# Side-chain changes in a nanobody modelled against an Aureispira DUF1573 protein

A tryptophan on a β-strand was the most distinctive residue of the site studied on this target, a DUF1573 domain-containing protein from Aureispira. The binder was a 124-residue nanobody. All structures were computed, and every statement about binding is a prediction drawn from a modelled interface, not a measurement.

Target sequence: MKLLFFLCVLSFSFSSAAQTIELAEMDINDAGYTLLDFGVIKAKKTTKRELILINTGDKDLIISSLEEGCHCTSIKIQKKVIKPNQRIKIVLKWRPINDSEFNSSVMIHSNASNYPQLWIQIEGNVEEG

Starting nanobody: QVQLVESGGGLVQAGGSLRLSCAASERISSLRALGWFRQAPGKEREFVAAILSRSGFTDYADSVKGRFTISRDNNKNTISLQMNSLKPEDTAVYYCAASSTTKRMRTPGAYDHWGQGTQVTVSS

Backbone model:
Amino acid sequence: MKLLFFLCVLSFSFSSAAQTIELAEMDINDAGYTLLDFGVIKAKKTTKRELILINTGDKDLIISSLEEGCHCTSIKIQKKVIKPNQRIKIVLKWRPINDSEFNSSVMIHSNASNYPQLWIQIEGNVEEG
Amino acid sequence: QVQLVESGGGLVQAGGSLRLSCAASERISSLRALGWFRQAPGKEREFVAAILSRSGFTDYADSVKGRFTISRDNNKNTISLQMNSLKPEDTAVYYCAASSTTKRMRTPGAYDHWGQGTQVTVSS
């Protein structure tokens, strides 16, 4: 008498944190640091990048503040309360002064459980205009 | 081949302070991440603090945040760890480490170069 083999498919459910922050198509390191490379740009000219911020959690993501590391950078966001799975645009502008690399950065402060302080480092190959 | 040498360890009373230094054989600005890790007897090596060499971005383990400060001095080619309000549980061998990547700055396995360690002992 042969026993039937039952295939047990175990589904693993991962509980996500209540609210989590991600950036589309960008890797954020284990400390909440990411690098945005503007490539080759001209000194004393403003260059723009648009990023997509995603609430990957199941509760509202609330942005408490945005911080620019220097007057050479600006960050703007469409709204500060981001519903679960909602994607919103961030606009970054950068106007480097000279060809020297520099610590241009922006920081996003939020109630995110994964990266409550998300650091975006801005770099590029700055050429004299 | 990067060589890292720690100094500044010793015996200190609880509540006291120590400053660790790590001298590098190459320019620290050419490394991507520099960190301090520690290992107590019978425990695994754990993350303490790290600094990214170009940006100056810093990160700390929760257990030391607000008490320890990592810094760099490109002219002396060193990184330092200022340790204030020391507790007996801070007793460990402290290691300086360097990595060619910024992706896993809290993870010992991401660090390619290690110092020999300096003992810190905090008495109650």

Residues were numbered sequentially along each chain, without an antibody numbering scheme. Each mutant was made from the running best and compared with it, and changes were carried forward only where stated.

## CDR2 at the target's tyrosine and CDR3 at its aspartate

L52N replaced a CDR2 leucine that packed against target Tyr33. The mutant underperformed in silico and could not be placed reliably on the target. Asparagine is close to leucine in size but polar, so it probably made a poorer partner for the aromatic ring.

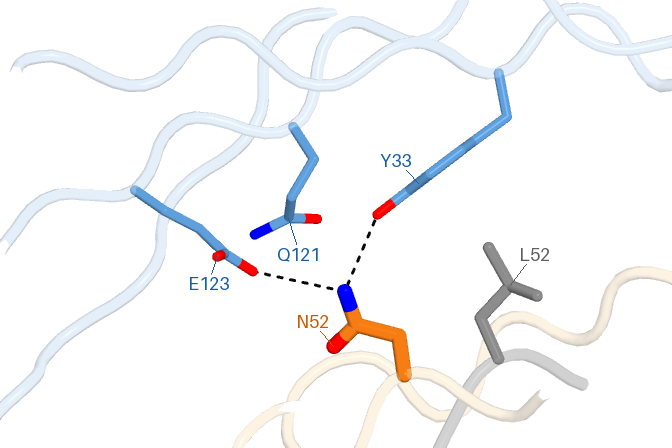
L52N with target Tyr33, Gln121 and Glu123; in all close-ups the old side chain is gray, the new one orange and target residues blue. The close-ups each come from a single predicted structure, whose polar contacts are dashed; the description keeps to bonds found in a majority of the models.

R104S shortened a CDR3 arginine that only grazed target Asp30. The change was predicted to be beneficial, and the mutant became the running best. Ser104 formed a hydrogen bond to Asp30, suggesting that a short, well-placed hydroxyl served this carboxylate better than a long, flexible cation.

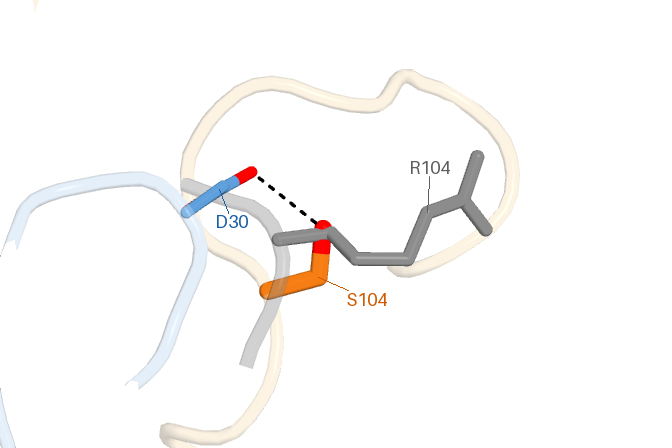
R104S with target Asp30.

## Around the target's Asn29–Ala31 loop

D59V altered a CDR2 aspartate that lay against target Ala31. It was predicted to be strongly deleterious, and no dependable binding pose emerged. Although valine might seem a natural neighbour for alanine, the position may have needed a polar group or lacked room for β-branching.

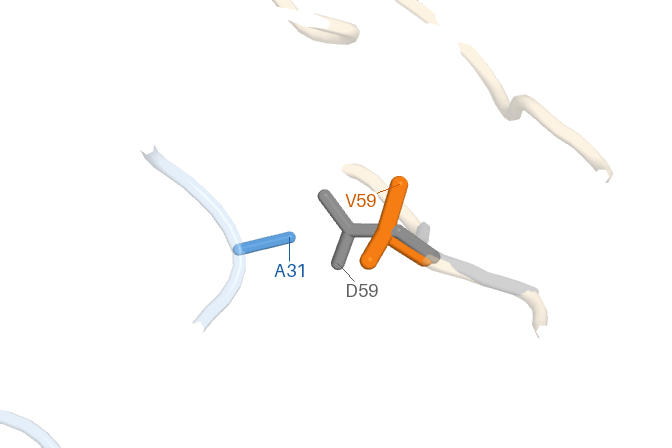
D59V with target Ala31.

In CDR2, Phe57 contacted target Ala31, Tyr33 and Trp119 before the change F57M. This mutant underperformed by a wide margin in silico, leaving its position on the target uncertain. Methionine is also hydrophobic, but it presumably could not replace a flat, rigid ring spanning those residues.

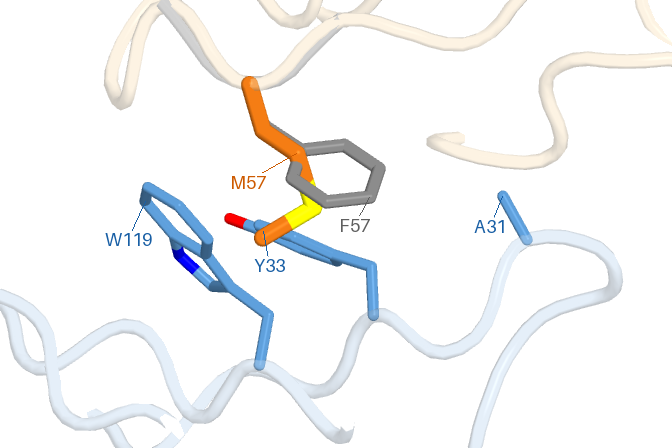
F57M with target Ala31, Tyr33 and Trp119.

M105Q changed a CDR3 methionine whose backbone was hydrogen-bonded to target Asp30. The predicted effect was severely deleterious, with no convincing complex. Glutamine could in principle make the same backbone bond, so the nonpolar side chain probably mattered too; in the starting design it had rested on target Ala31.

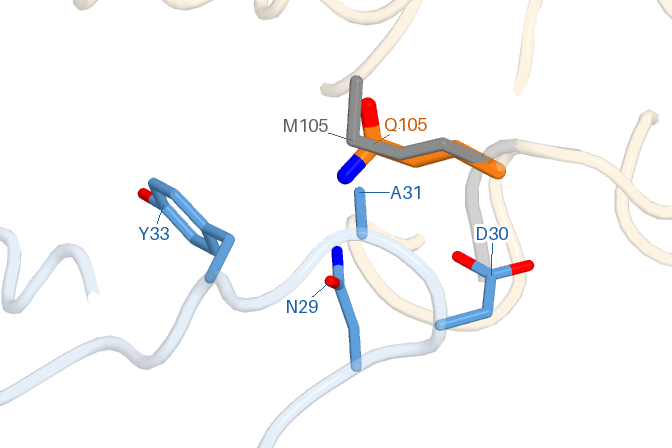
M105Q with target Asn29, Asp30, Ala31 and Tyr33.

K103P replaced a CDR3 lysine that, in the running best, merely brushed target Asn29 and Asp30. The mutant greatly underperformed in silico and lacked a reliable pose. Such faint contacts did not explain the loss. Proline removes a backbone NH and restricts backbone rotation, which may have distorted the loop that presented the neighbouring residues.

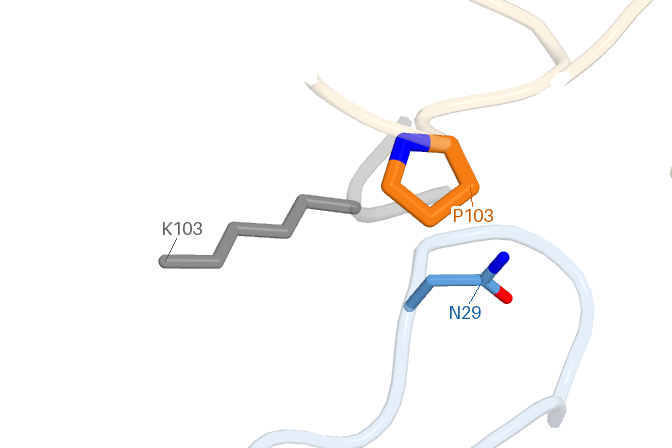
K103P with target Asn29.

L52I and D59N were made together in CDR2, where Leu52 touched target Tyr33 and Asp59 touched target Ala31. The double mutant outperformed the running best in silico and replaced it. Ile52 and Asn59 kept those partners, while in CDR3 Met105 and Arg106 gained packing on Ala31 and Thr107 gained a hydrogen bond to Asp30. Isoleucine may have fitted the ring better, or asparagine may have eased repulsion from an acidic surface, but neither change was tested alone.

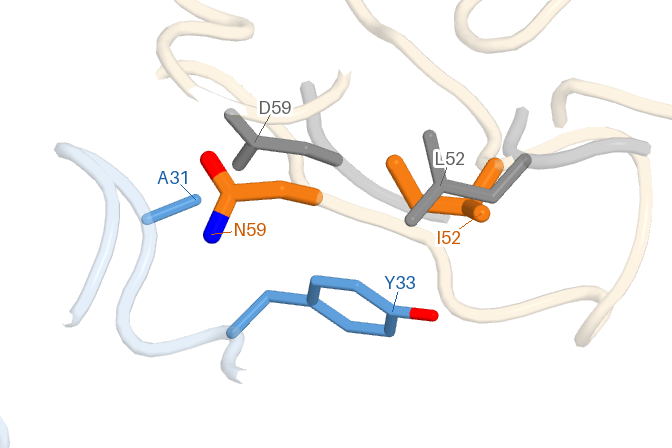
L52I and D59N with target Tyr33 and Ala31.

M105F was introduced where the binder's methionine now packed against target Asn29 and Ala31 and kept its backbone bond to Asp30. It was predicted to be highly deleterious, and the complex could not be modelled with confidence. Together with the glutamine result, this suggested a space suited to a side chain that was both nonpolar and slender.

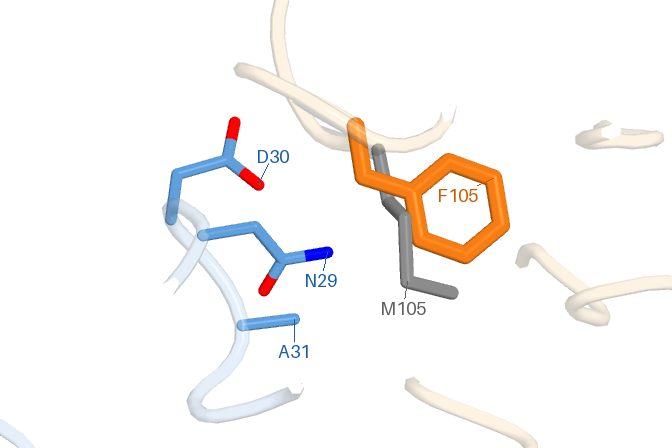
M105F with target Asn29, Asp30 and Ala31.

T102S removed a methyl group from a CDR3 threonine that touched target Tyr33 and made a backbone hydrogen bond to target Asn29. In silico, the mutant fell far short of the running best, with no trustworthy pose. The methyl may have supplied the packing on Tyr33, or β-branching may have steadied the loop.

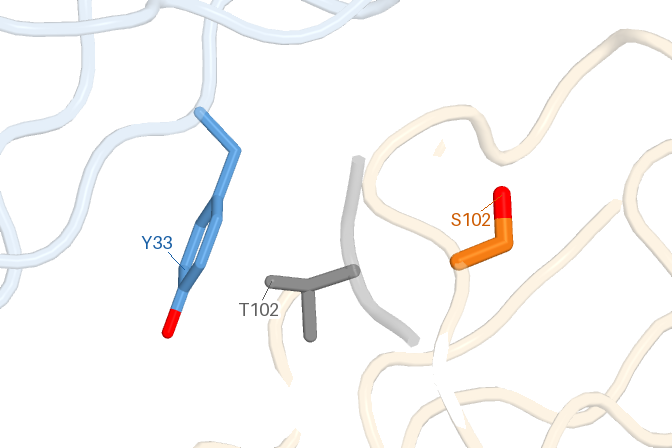
T102S with target Tyr33.

## The target's strands and the adjoining loop

R32L and S104M were combined, replacing a CDR1 arginine in marginal contact with target Leu35 and the CDR3 serine bonded to target Asp30. The pair was predicted to be strongly deleterious and gave no well-defined complex. Methionine could not reproduce the serine's hydroxyl bond, and leucine removed a positive charge facing an acidic target. Either loss could have been responsible.

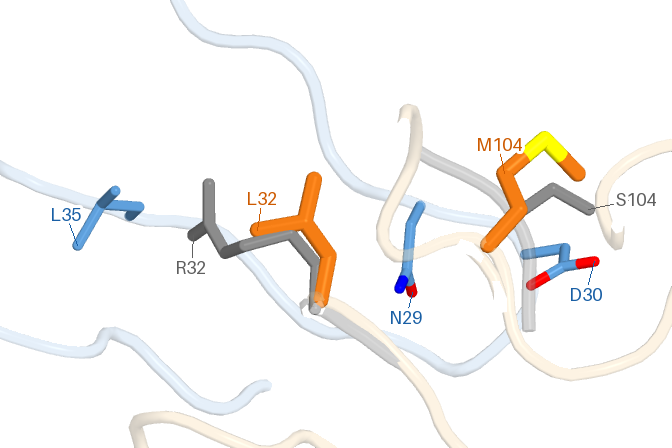
R32L and S104M with target Leu35, Asn29 and Asp30.

G56P changed a CDR2 glycine that had no persistent contact with the target. This mutant outperformed the running best in silico and was carried forward. Pro56 packed against target Trp119. Elsewhere, binder Arg32 gained a salt bridge to target Glu123, Arg54 a backbone hydrogen bond to target Asn103, and Ser55 a hydrogen bond to target Gln121. Proline rings pack well on aromatic faces, and a stiffer CDR2 may also have helped to align these polar contacts.

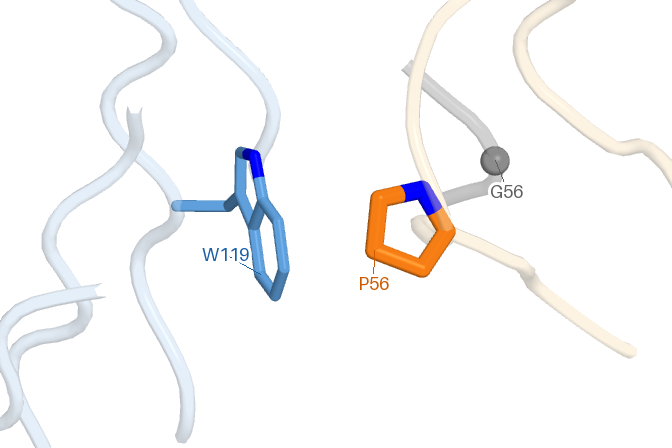
G56P with target Trp119.

M105F was then made in the Pro56 background, where the methionine still contacted target Asn29 and Ala31 and bonded to Asp30 through its backbone. The change was again predicted to be highly deleterious, without a credible pose. The added contacts elsewhere apparently did not compensate for a bulky ring at this position.

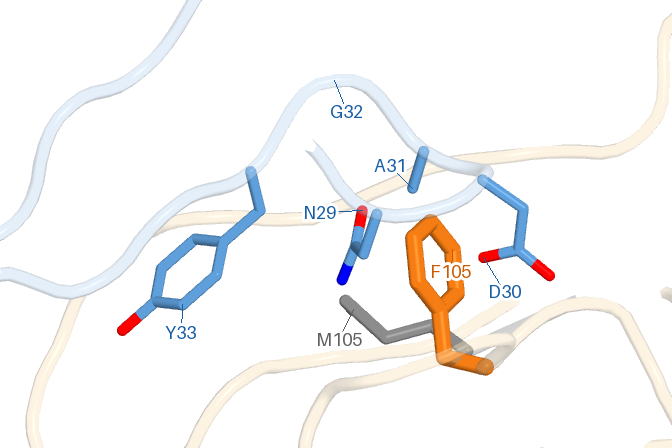
M105F with target Asn29, Asp30, Ala31, Gly32 and Tyr33.

T102S was also revisited, with the binder's threonine still resting on target Tyr33 and backbone-bonded to target Asn29. It underperformed heavily in silico, and its placement remained unresolved. The same result in both backgrounds supported a role for the methyl group.

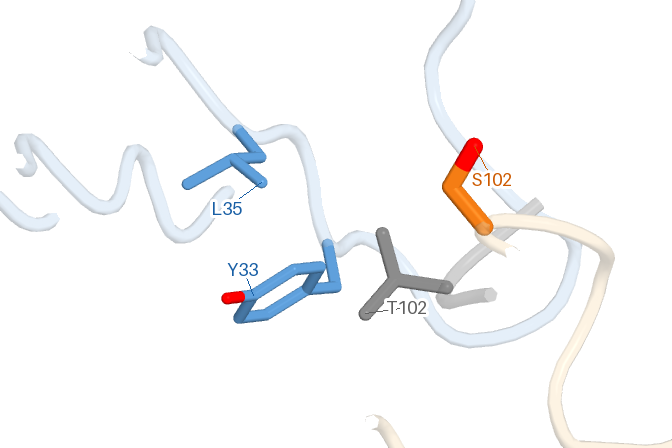
T102S with target Tyr33 and Leu35.

## The CDR2 face on Tyr33 and Gln121

S55D replaced the CDR2 serine that was hydrogen-bonded to target Gln121. The change was predicted to be roughly neutral and was not retained. Asp55 formed a hydrogen bond to target Tyr33 and packed against Tyr33 and Gln121, but binder Arg54 lost its salt bridge to target Glu101. The gains and losses may have cancelled.

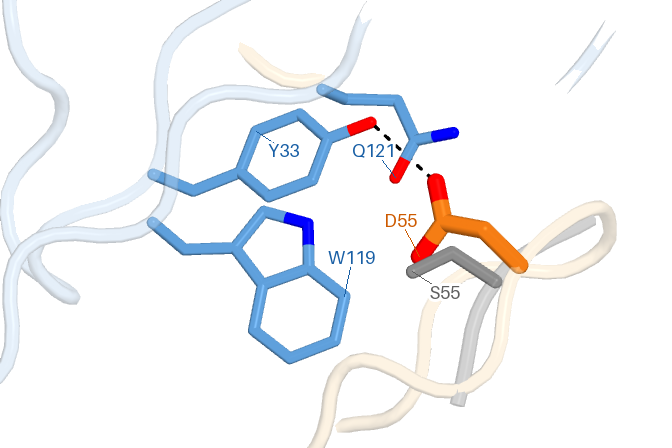
S55D with target Tyr33, Trp119 and Gln121.

I52Y enlarged the CDR2 isoleucine that packed against target Tyr33. The mutant markedly underperformed in silico, and no reliable arrangement was found. Tyrosine was probably too large for a position that accommodated leucine and isoleucine, even with an aromatic partner nearby.

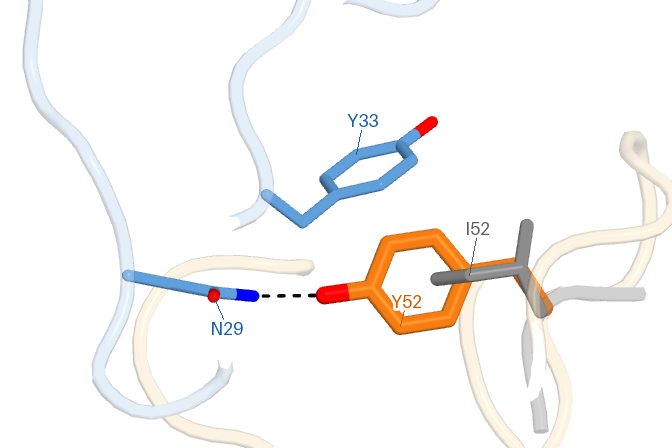
I52Y with target Tyr33 and Asn29.

## The complete interface

The best design overall carried L52I, G56P, D59N and R104S. It far outperformed the starting nanobody in silico, although its predicted interface was only moderately confident.

Final nanobody: QVQLVESGGGLVQAGGSLRLSCAASERISSLRALGWFRQAPGKEREFVAAIISRSPFTNYADSVKGRFTISRDNNKNTISLQMNSLKPEDTAVYYCAASSTTKSMRTPGAYDHWGQGTQVTVSS

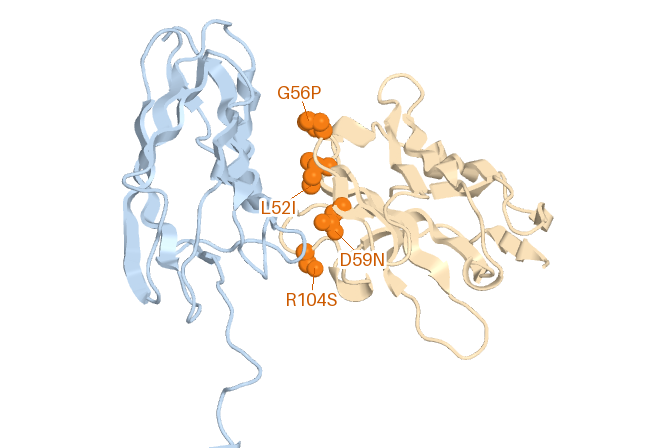
The whole final complex, with the target in pale blue, the binder in pale orange and side chains that differ from the start as orange spheres.

On target Tyr33 and Trp119, the predictions favored close nonpolar packing from the binder: a mid-sized aliphatic residue at position 52, proline at 56, phenylalanine at 57 and threonine at 102. At the target's Asn29–Ala31 loop, they favored a small hydroxyl at binder position 104, a flexible nonpolar methionine at 105 and a small polar residue at 59, where asparagine bonded to the Ala31 backbone. Target Asp30 anchored CDR3 through hydrogen bonds with binder residues 104 to 107. Binder Arg32 and Arg54 paired with target Glu123 and Glu101, respectively, though neither arginine was changed alone, and position 55 tolerated serine or aspartate.

The predictions argued against polar amides or aromatic rings at binder positions 52 and 105, valine at 59, methionine at 57, serine at 102, proline at 103, and leucine at 32 combined with methionine at 104.